A nanobody against an archaeal PepSY domain-containing protein

The starting design is a nanobody modelled against a PepSY domain-containing protein from a Candidatus Bathyarchaeota archaeon. Both chains are numbered sequentially, without antibody numbering conventions.

Target: MTRVIWGRYEQAYEAIHNAILSSITSAPEGKRITRIELEWNADKSLKTLKAFENDELLFTLNFAWNPDGTLKTISRTE

Starting design: QVQLQESGGGLVQAGGSLRLSCAASGYLFFLLIIGWYRQAPGKEREFVAAILFFGPTKYADSVKGRFTISRDNAKNTVYLQMNSLKPEDTAVYYCAAKLYISSSPRYWGQGTQVTVSS

Predicted structure:
Amino acid sequence: MTRVIWGRYEQAYEAIHNAILSSITSAPEGKRITRIELEWNADKSLKTLKAFENDELLFTLNFAWNPDGTLKTISRTE
Amino acid sequence: QVQLQESGGGLVQAGGSLRLSCAASGYLFFLLIIGWYRQAPGKEREFVAAILFFGPTKYADSVKGRFTISRDNAKNTVYLQMNSLKPEDTAVYYCAAKLYISSSPRYWGQGTQVTVSS
């Protein structure tokens, strides 16, 4: 089976994956993500991820990217 | 758990196009790294294309410029647009998914046959 090499995107994927899992595990008891909304920068990089339970916003992740396309920061707002 | 269902396979003449769909069901499907693999008779299964939820894509050299992978998060669906098809593209195409970038795919669809006639 050929393995896919993602290069610099590997670091970004791991960081985003962990930030989402951390945000899920810190959610109040009984809350579940039922909907995700993504917003993109003009250059097609990911700007925000908003997680909802139905119409209730649970958390927002905000993304900043370096000029070379690597992930710089992820910050959470409620 | 996660279930994957392929559709869109069939018979097409060389030079033609097909679009494969992979419908994913399951909690937090957007975390999945979803890709397409194919297996021709008598050959090992090989990578075709994959997509990360935040945009990046990868393709096998043999399909670059002809195939396009895309993702519709609202429909929980990943697509493989296959253009300029050749007889050597004939295979069973599998949708596959994983949660961890360094692992083998954990979830597999049942496959859809693509046959390209000359």

All three binder loops meet a target helix. CDR1 lies against its Y13, H17 and I20, CDR2 sets F53 and F54 between the helix and nearby hydrophobic residues, and CDR3 reaches E10, Y13, E14 and H17. The target's N-terminal tail, M1 to W6, runs across CDR2 and the framework. Every structure and outcome here comes from comparing predicted complexes, and none is measured.

Trial 1 makes L31->A/F54->W. Binder L31 touches target H17 and I20 and hydrogen-bonds through its backbone to Y13, while F54 sits among target A12, Y13, I16, L46 and W65. The variant ranks worse than the starting design and has no reliable pose. Alanine may give up useful surface, or tryptophan may crowd the pocket.

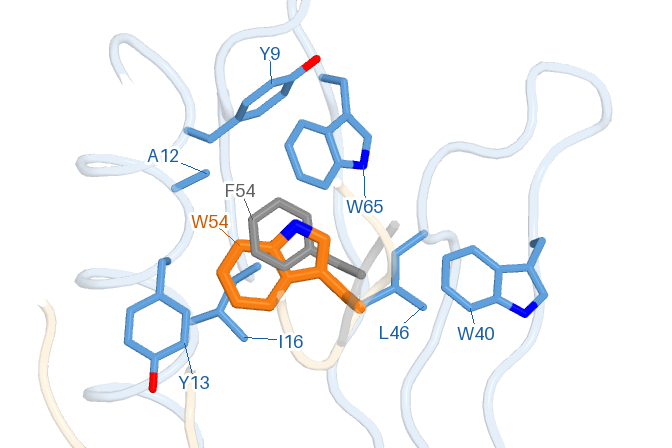
F54->W near target Y13, I16 and W65, with the old side chain gray, the new one orange and target residues blue. In every panel, a dashed line is a polar contact in that particular model; some don't hold up in repeat predictions, and the text doesn't count them.

Trial 2 tries G55->A/P56->I/K58->R in CDR2. G55 grazes target W40, P56 rests on W6 and Y9, and K58 lies against V4 and W6. The set is computed to be very unfavorable, leaving the placement uncertain. Glycine and proline often shape tight turns, so replacing both may distort the loop.

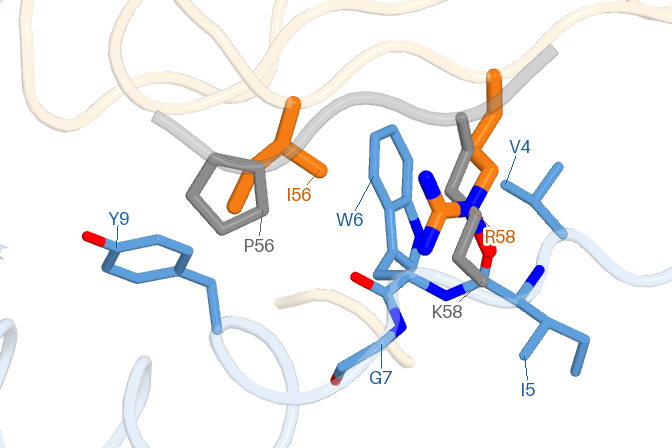
K58->R and P56->I near target V4, W6 and Y9.

Trial 3 combines F54->L/I101->V, changing the pocket phenylalanine and a CDR3 residue that touches target W6, E10, Y13 and E14. It ranks far worse, again without a dependable pose. Both side chains shrink, which probably leaves hydrophobic surface uncovered.

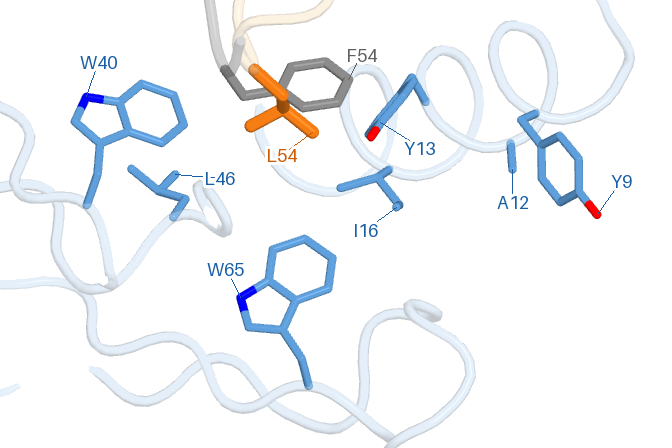
F54->L near target A12, Y13, I16 and W65.

Trial 4 introduces K98->F/I101->L. K98 has no stable partner, whereas I101 spans target W6 and the helix. The pair is computed to be favorable and becomes the current lead. F98 reaches target V4, and L101 keeps E10 and Y13. Elsewhere, binder Y27 meets target R32, although binder L99 loses its backbone hydrogen bond to Y13. Replacing an idle charge with a ring against the tail is a plausible benefit, but the leucine may also contribute.

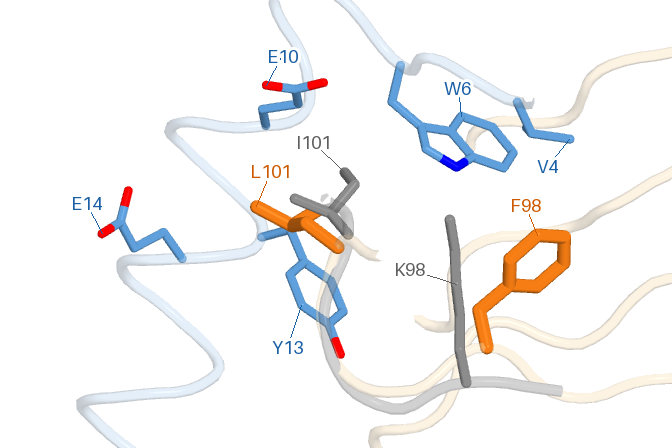
I101->L and K98->F near target V4, W6, E10 and Y13.

Trial 5 applies G55->Q/T57->I/Y100->D to this lead. G55 and T57 only brush target W40 and W6, respectively, while Y100 covers Y13, E14 and H17. The variant is expected to be a much weaker binder, and no clear pose emerges. Aspartate removes a broad ring and brings negative charge near target E14, though the CDR2 mutations could also be responsible.

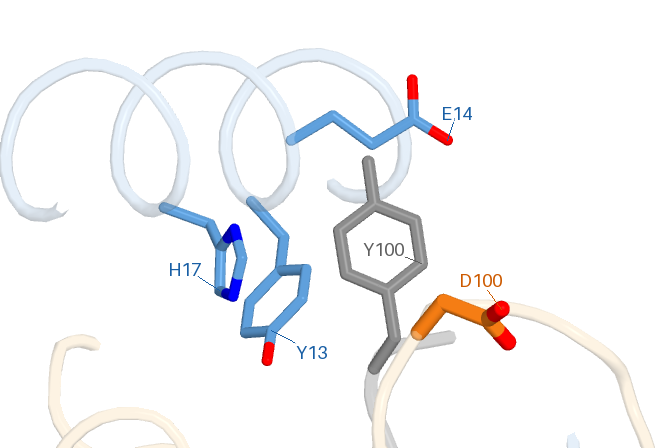
Y100->D near target Y13, E14 and H17.

Trial 6 makes L52->F/P56->F, where L52 contacts target W6 and Y9, and P56 contacts Y9. This is expected to hurt greatly. The complex cannot be placed with confidence, perhaps because there is too little room for more rings beside these target aromatics.

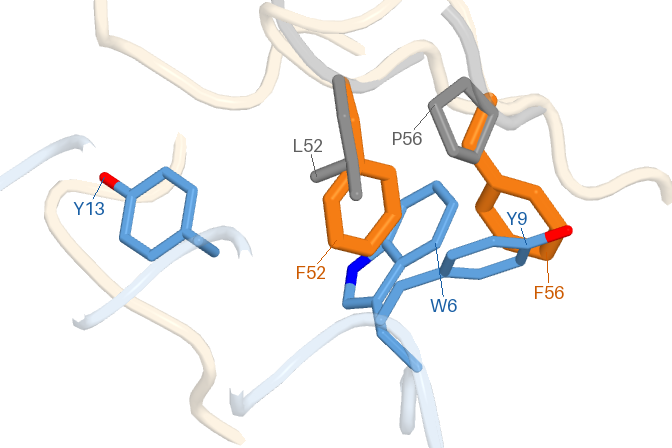
L52->F and P56->F near target W6, Y9 and Y13.

Trial 7 brings I33->P/L99->K/S102->D. Binder I33 lies against target W6 and Y13, L99 has no lasting contact, and S102 skims V4. The variant ranks better and takes over as the current lead. P33 retains target Y13, K99 finds no steady partner, and D102 only grazes R3. Binder Y37 gains target T2 and L101 gains W6, while K58 loses a hydrogen bond to the I5 backbone. These shifts do not clearly explain the gain, though proline may steady the end of CDR1.

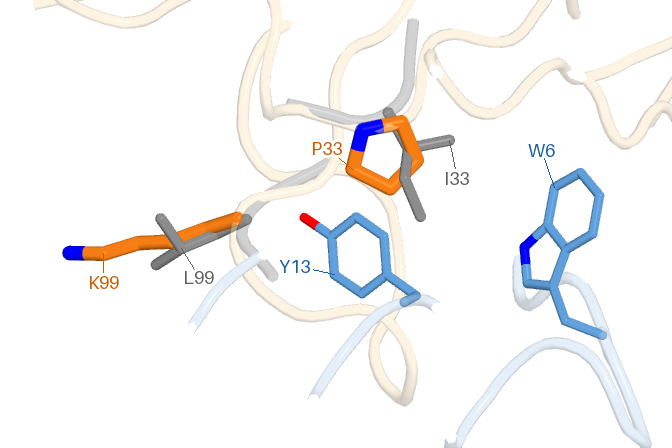
I33->P and L99->K near target W6 and Y13.

Trial 8 tests P33->D/T57->Q/S104->G. Binder P33 rests on target Y13, T57 brushes W6, and S104 hydrogen-bonds to T2. The combination ranks far worse. D33 forms a hydrogen bond to target Y13, but binder L31 loses its own bond to that residue. Q57 remains marginal and G104 lets go of the tail. The new bond may not repay the cost of taking a carboxylate out of water.

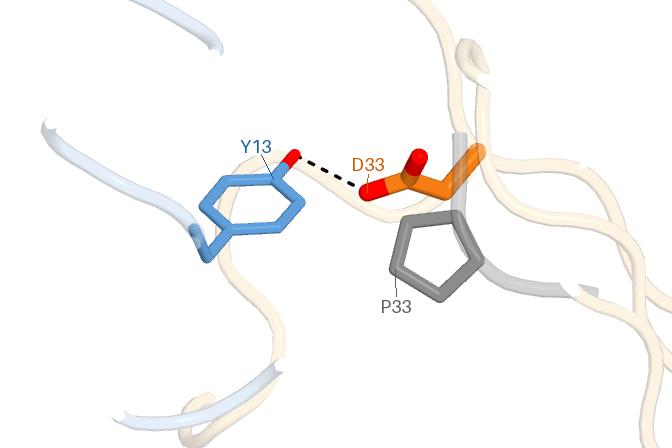
P33->D beside target Y13.

Trial 9 makes L28->N/K58->D/F98->W. L28 touches target I24 and I33, K58 touches V4 and W6, and F98 touches V4. The result is computed to be strongly unfavorable. N28 keeps only a glancing contact with target I24, D58 shifts to I5, and W98 shifts to W6. Binder Y37 also loses its hydrogen bond to the T2 backbone. Poorer hydrophobic cover and a disturbed tail are both possible causes.

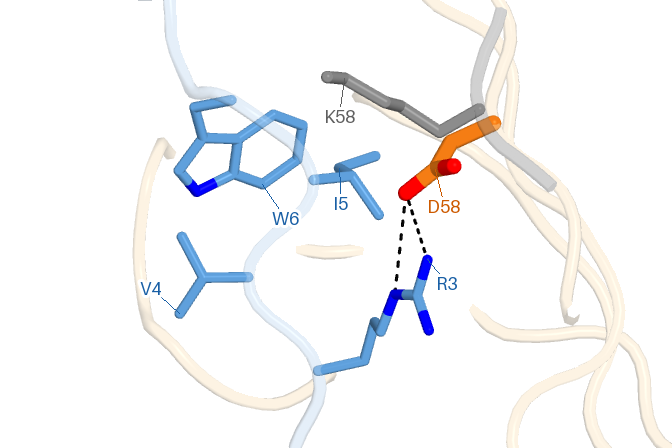
K58->D near target V4, I5 and W6.

Trial 10 tries S103->I/S104->T in CDR3. S103 just reaches target R3, and S104 hydrogen-bonds to T2. The pair is expected to help and becomes the current lead. I103 lies against target R3 and V4 and makes a backbone-to-backbone hydrogen bond with V4. T104 settles on M1, and binder K58 recovers its bond to the I5 backbone. Both new residues are beta-branched and favor extended chains, which may help CDR3 pair with the tail like a short strand.

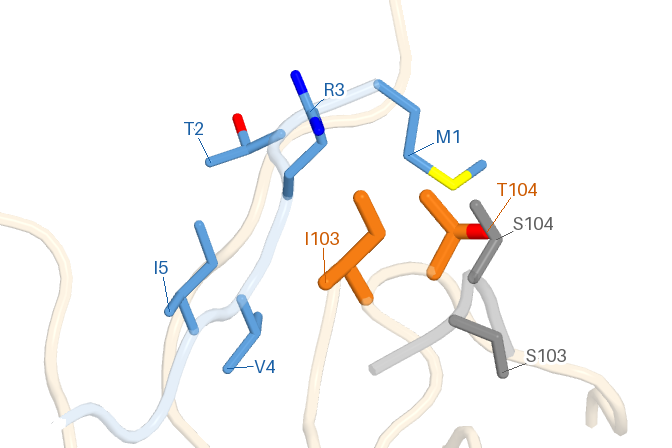
S103->I and S104->T along target M1 to I5.

Trial 11 combines L31->V/L52->R. L31 still contacts target Y13, H17 and I20, and L52 rests on W6. A much weaker binder is expected, with no trustworthy pose. Valine may fall short of the helix, and arginine may be too long and polar for the space leucine fills.

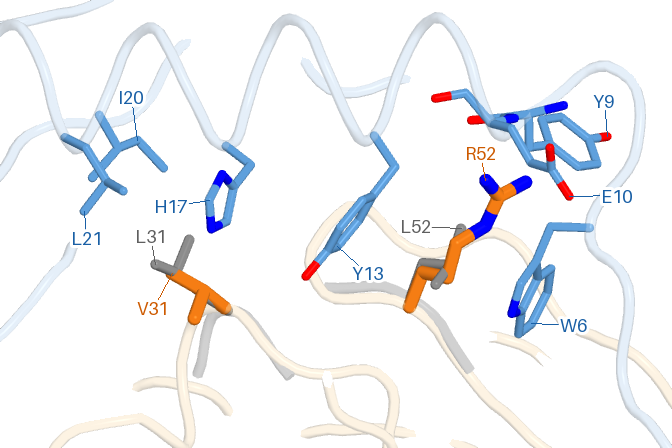
L52->R and L31->V near target W6, Y13, H17 and I20.

Trial 12 introduces F30->L/F98->Y/I103->V. F30 touches target I20 and I36, F98 touches V4, and I103 holds R3 and V4. The variant ranks far worse. L30 retains only target I36, Y98 stays on V4, and V103 retains only R3, without the backbone bond. Binder Y27 and L28 also lose target R32 and I33, respectively. The smaller side chains may loosen the grip on helix and tail together.

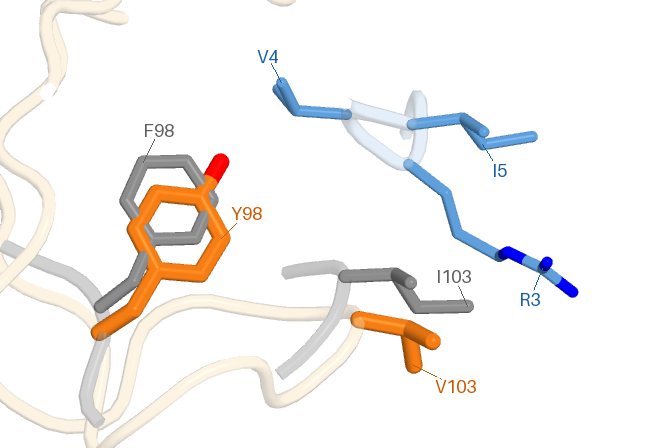
I103->V and F98->Y near target R3, V4 and I5.

Trial 13 makes F54->W/I103->D, altering the residue in the pocket beside the helix and the one paired with target V4. This is computed to be unfavorable. W54 keeps most of the pocket and gains a backbone hydrogen bond to target W40, but loses W65. D103 only skims R3. The lost pairing with V4 may explain the decline, although tryptophan at 54 also appears in the lower-ranked variant of trial 1.

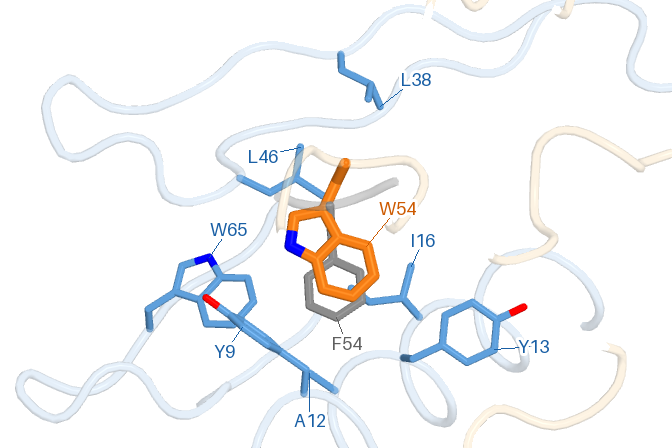
F54->W near target Y13, I16, L46 and W65.

Trial 14 tests L52->Y/K58->I/Y100->F. L52 and K58 both contact target W6, K58 also bonds to the I5 backbone, and Y100 covers Y13, E14 and H17. The set is expected to hurt badly, and the pose is unresolved. Tyrosine may crowd position 52, isoleucine cannot donate a side-chain hydrogen bond, and phenylalanine removes a hydroxyl from a polar neighborhood. Their effects cannot be separated.

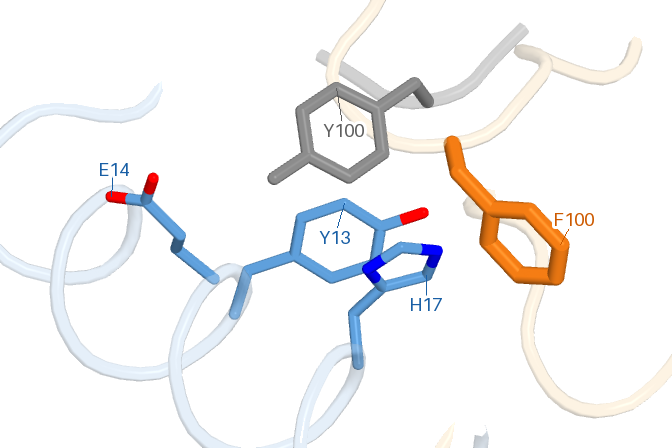
Y100->F near target Y13, E14 and H17.

Trial 15 applies F98->D/L101->V/T104->S. F98 rests on target V4, L101 on E10, Y13 and E14, and T104 on M1. It ranks far worse. D98 and S104 have no stable partners, and V101 leaves the helix to graze target I5. Framework Y37 and F47 lose contacts with the start of the tail, suggesting that the larger CDR3 side chains help hold it in place.

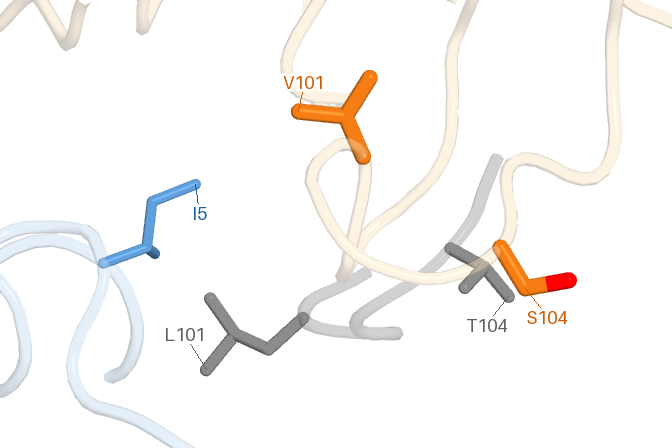
L101->V and T104->S with target I5.

Trial 16 makes T57->S/F98->Y. T57 lightly touches target W6, and F98 sits on V4. The pair is computed to be unfavorable. S57 remains marginal, Y98 has no steady contact, and binder I103 loses its backbone bond to target V4. Tyrosine does reach V4 in trial 12, but the bond is missing there too, so the hydroxyl may disturb the pairing. Neither trial isolates it.

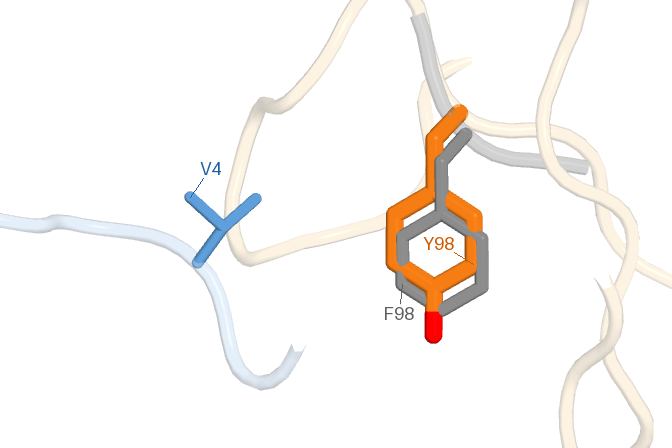
F98->Y beside target V4.

The best design overall is the one from trial 10, carrying I33->P/K98->F/L99->K/I101->L/S102->D/S103->I/S104->T. It ranks far better than the start, and its interface is predicted with confidence.

Final design: QVQLQESGGGLVQAGGSLRLSCAASGYLFFLLPIGWYRQAPGKEREFVAAILFFGPTKYADSVKGRFTISRDNAKNTVYLQMNSLKPEDTAVYYCAAFKYLDITPRYWGQGTQVTVSS

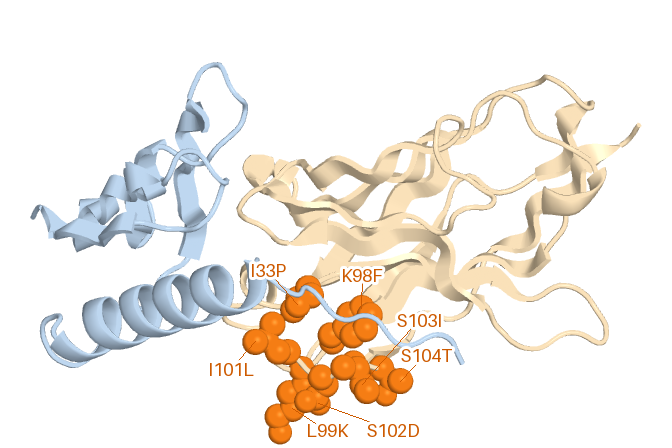
The final complex, with the target pale blue, the binder pale orange and side chains that differ from the start as orange spheres.

The predictions favor a binder that covers the target's helix while holding its N-terminal tail. On the helix side, they favor aromatic rings at binder 30, 53 and 54, with F54 in the pocket formed by target A12, Y13, I16, L46 and W65. Binder L31, P33, Y100 and L101 supply nonpolar surface around target Y13, and L31 adds a backbone hydrogen bond. Target W6 is met by compact CDR2 side chains at 50, 52 and 56.

Along the tail, the predictions favor hydrophobic F98 and I103 against target V4, and branched T104 against M1. Binder Y37, K58 and I103 provide hydrogen bonds to the target backbone at T2, I5 and V4, respectively.

Because mutations always come in groups, the cautions are inferences. The predictions disfavor smaller side chains at binder 30, 31, 101 and 103, bulky ones at 52 and 56, replacement of G55, and departures from phenylalanine at 54 and 98. Added charge appears tolerable at 99 and 102, which hardly contact the target, but aspartate at the packing positions 33, 58, 98, 100 and 103 occurs only in designs that rank worse.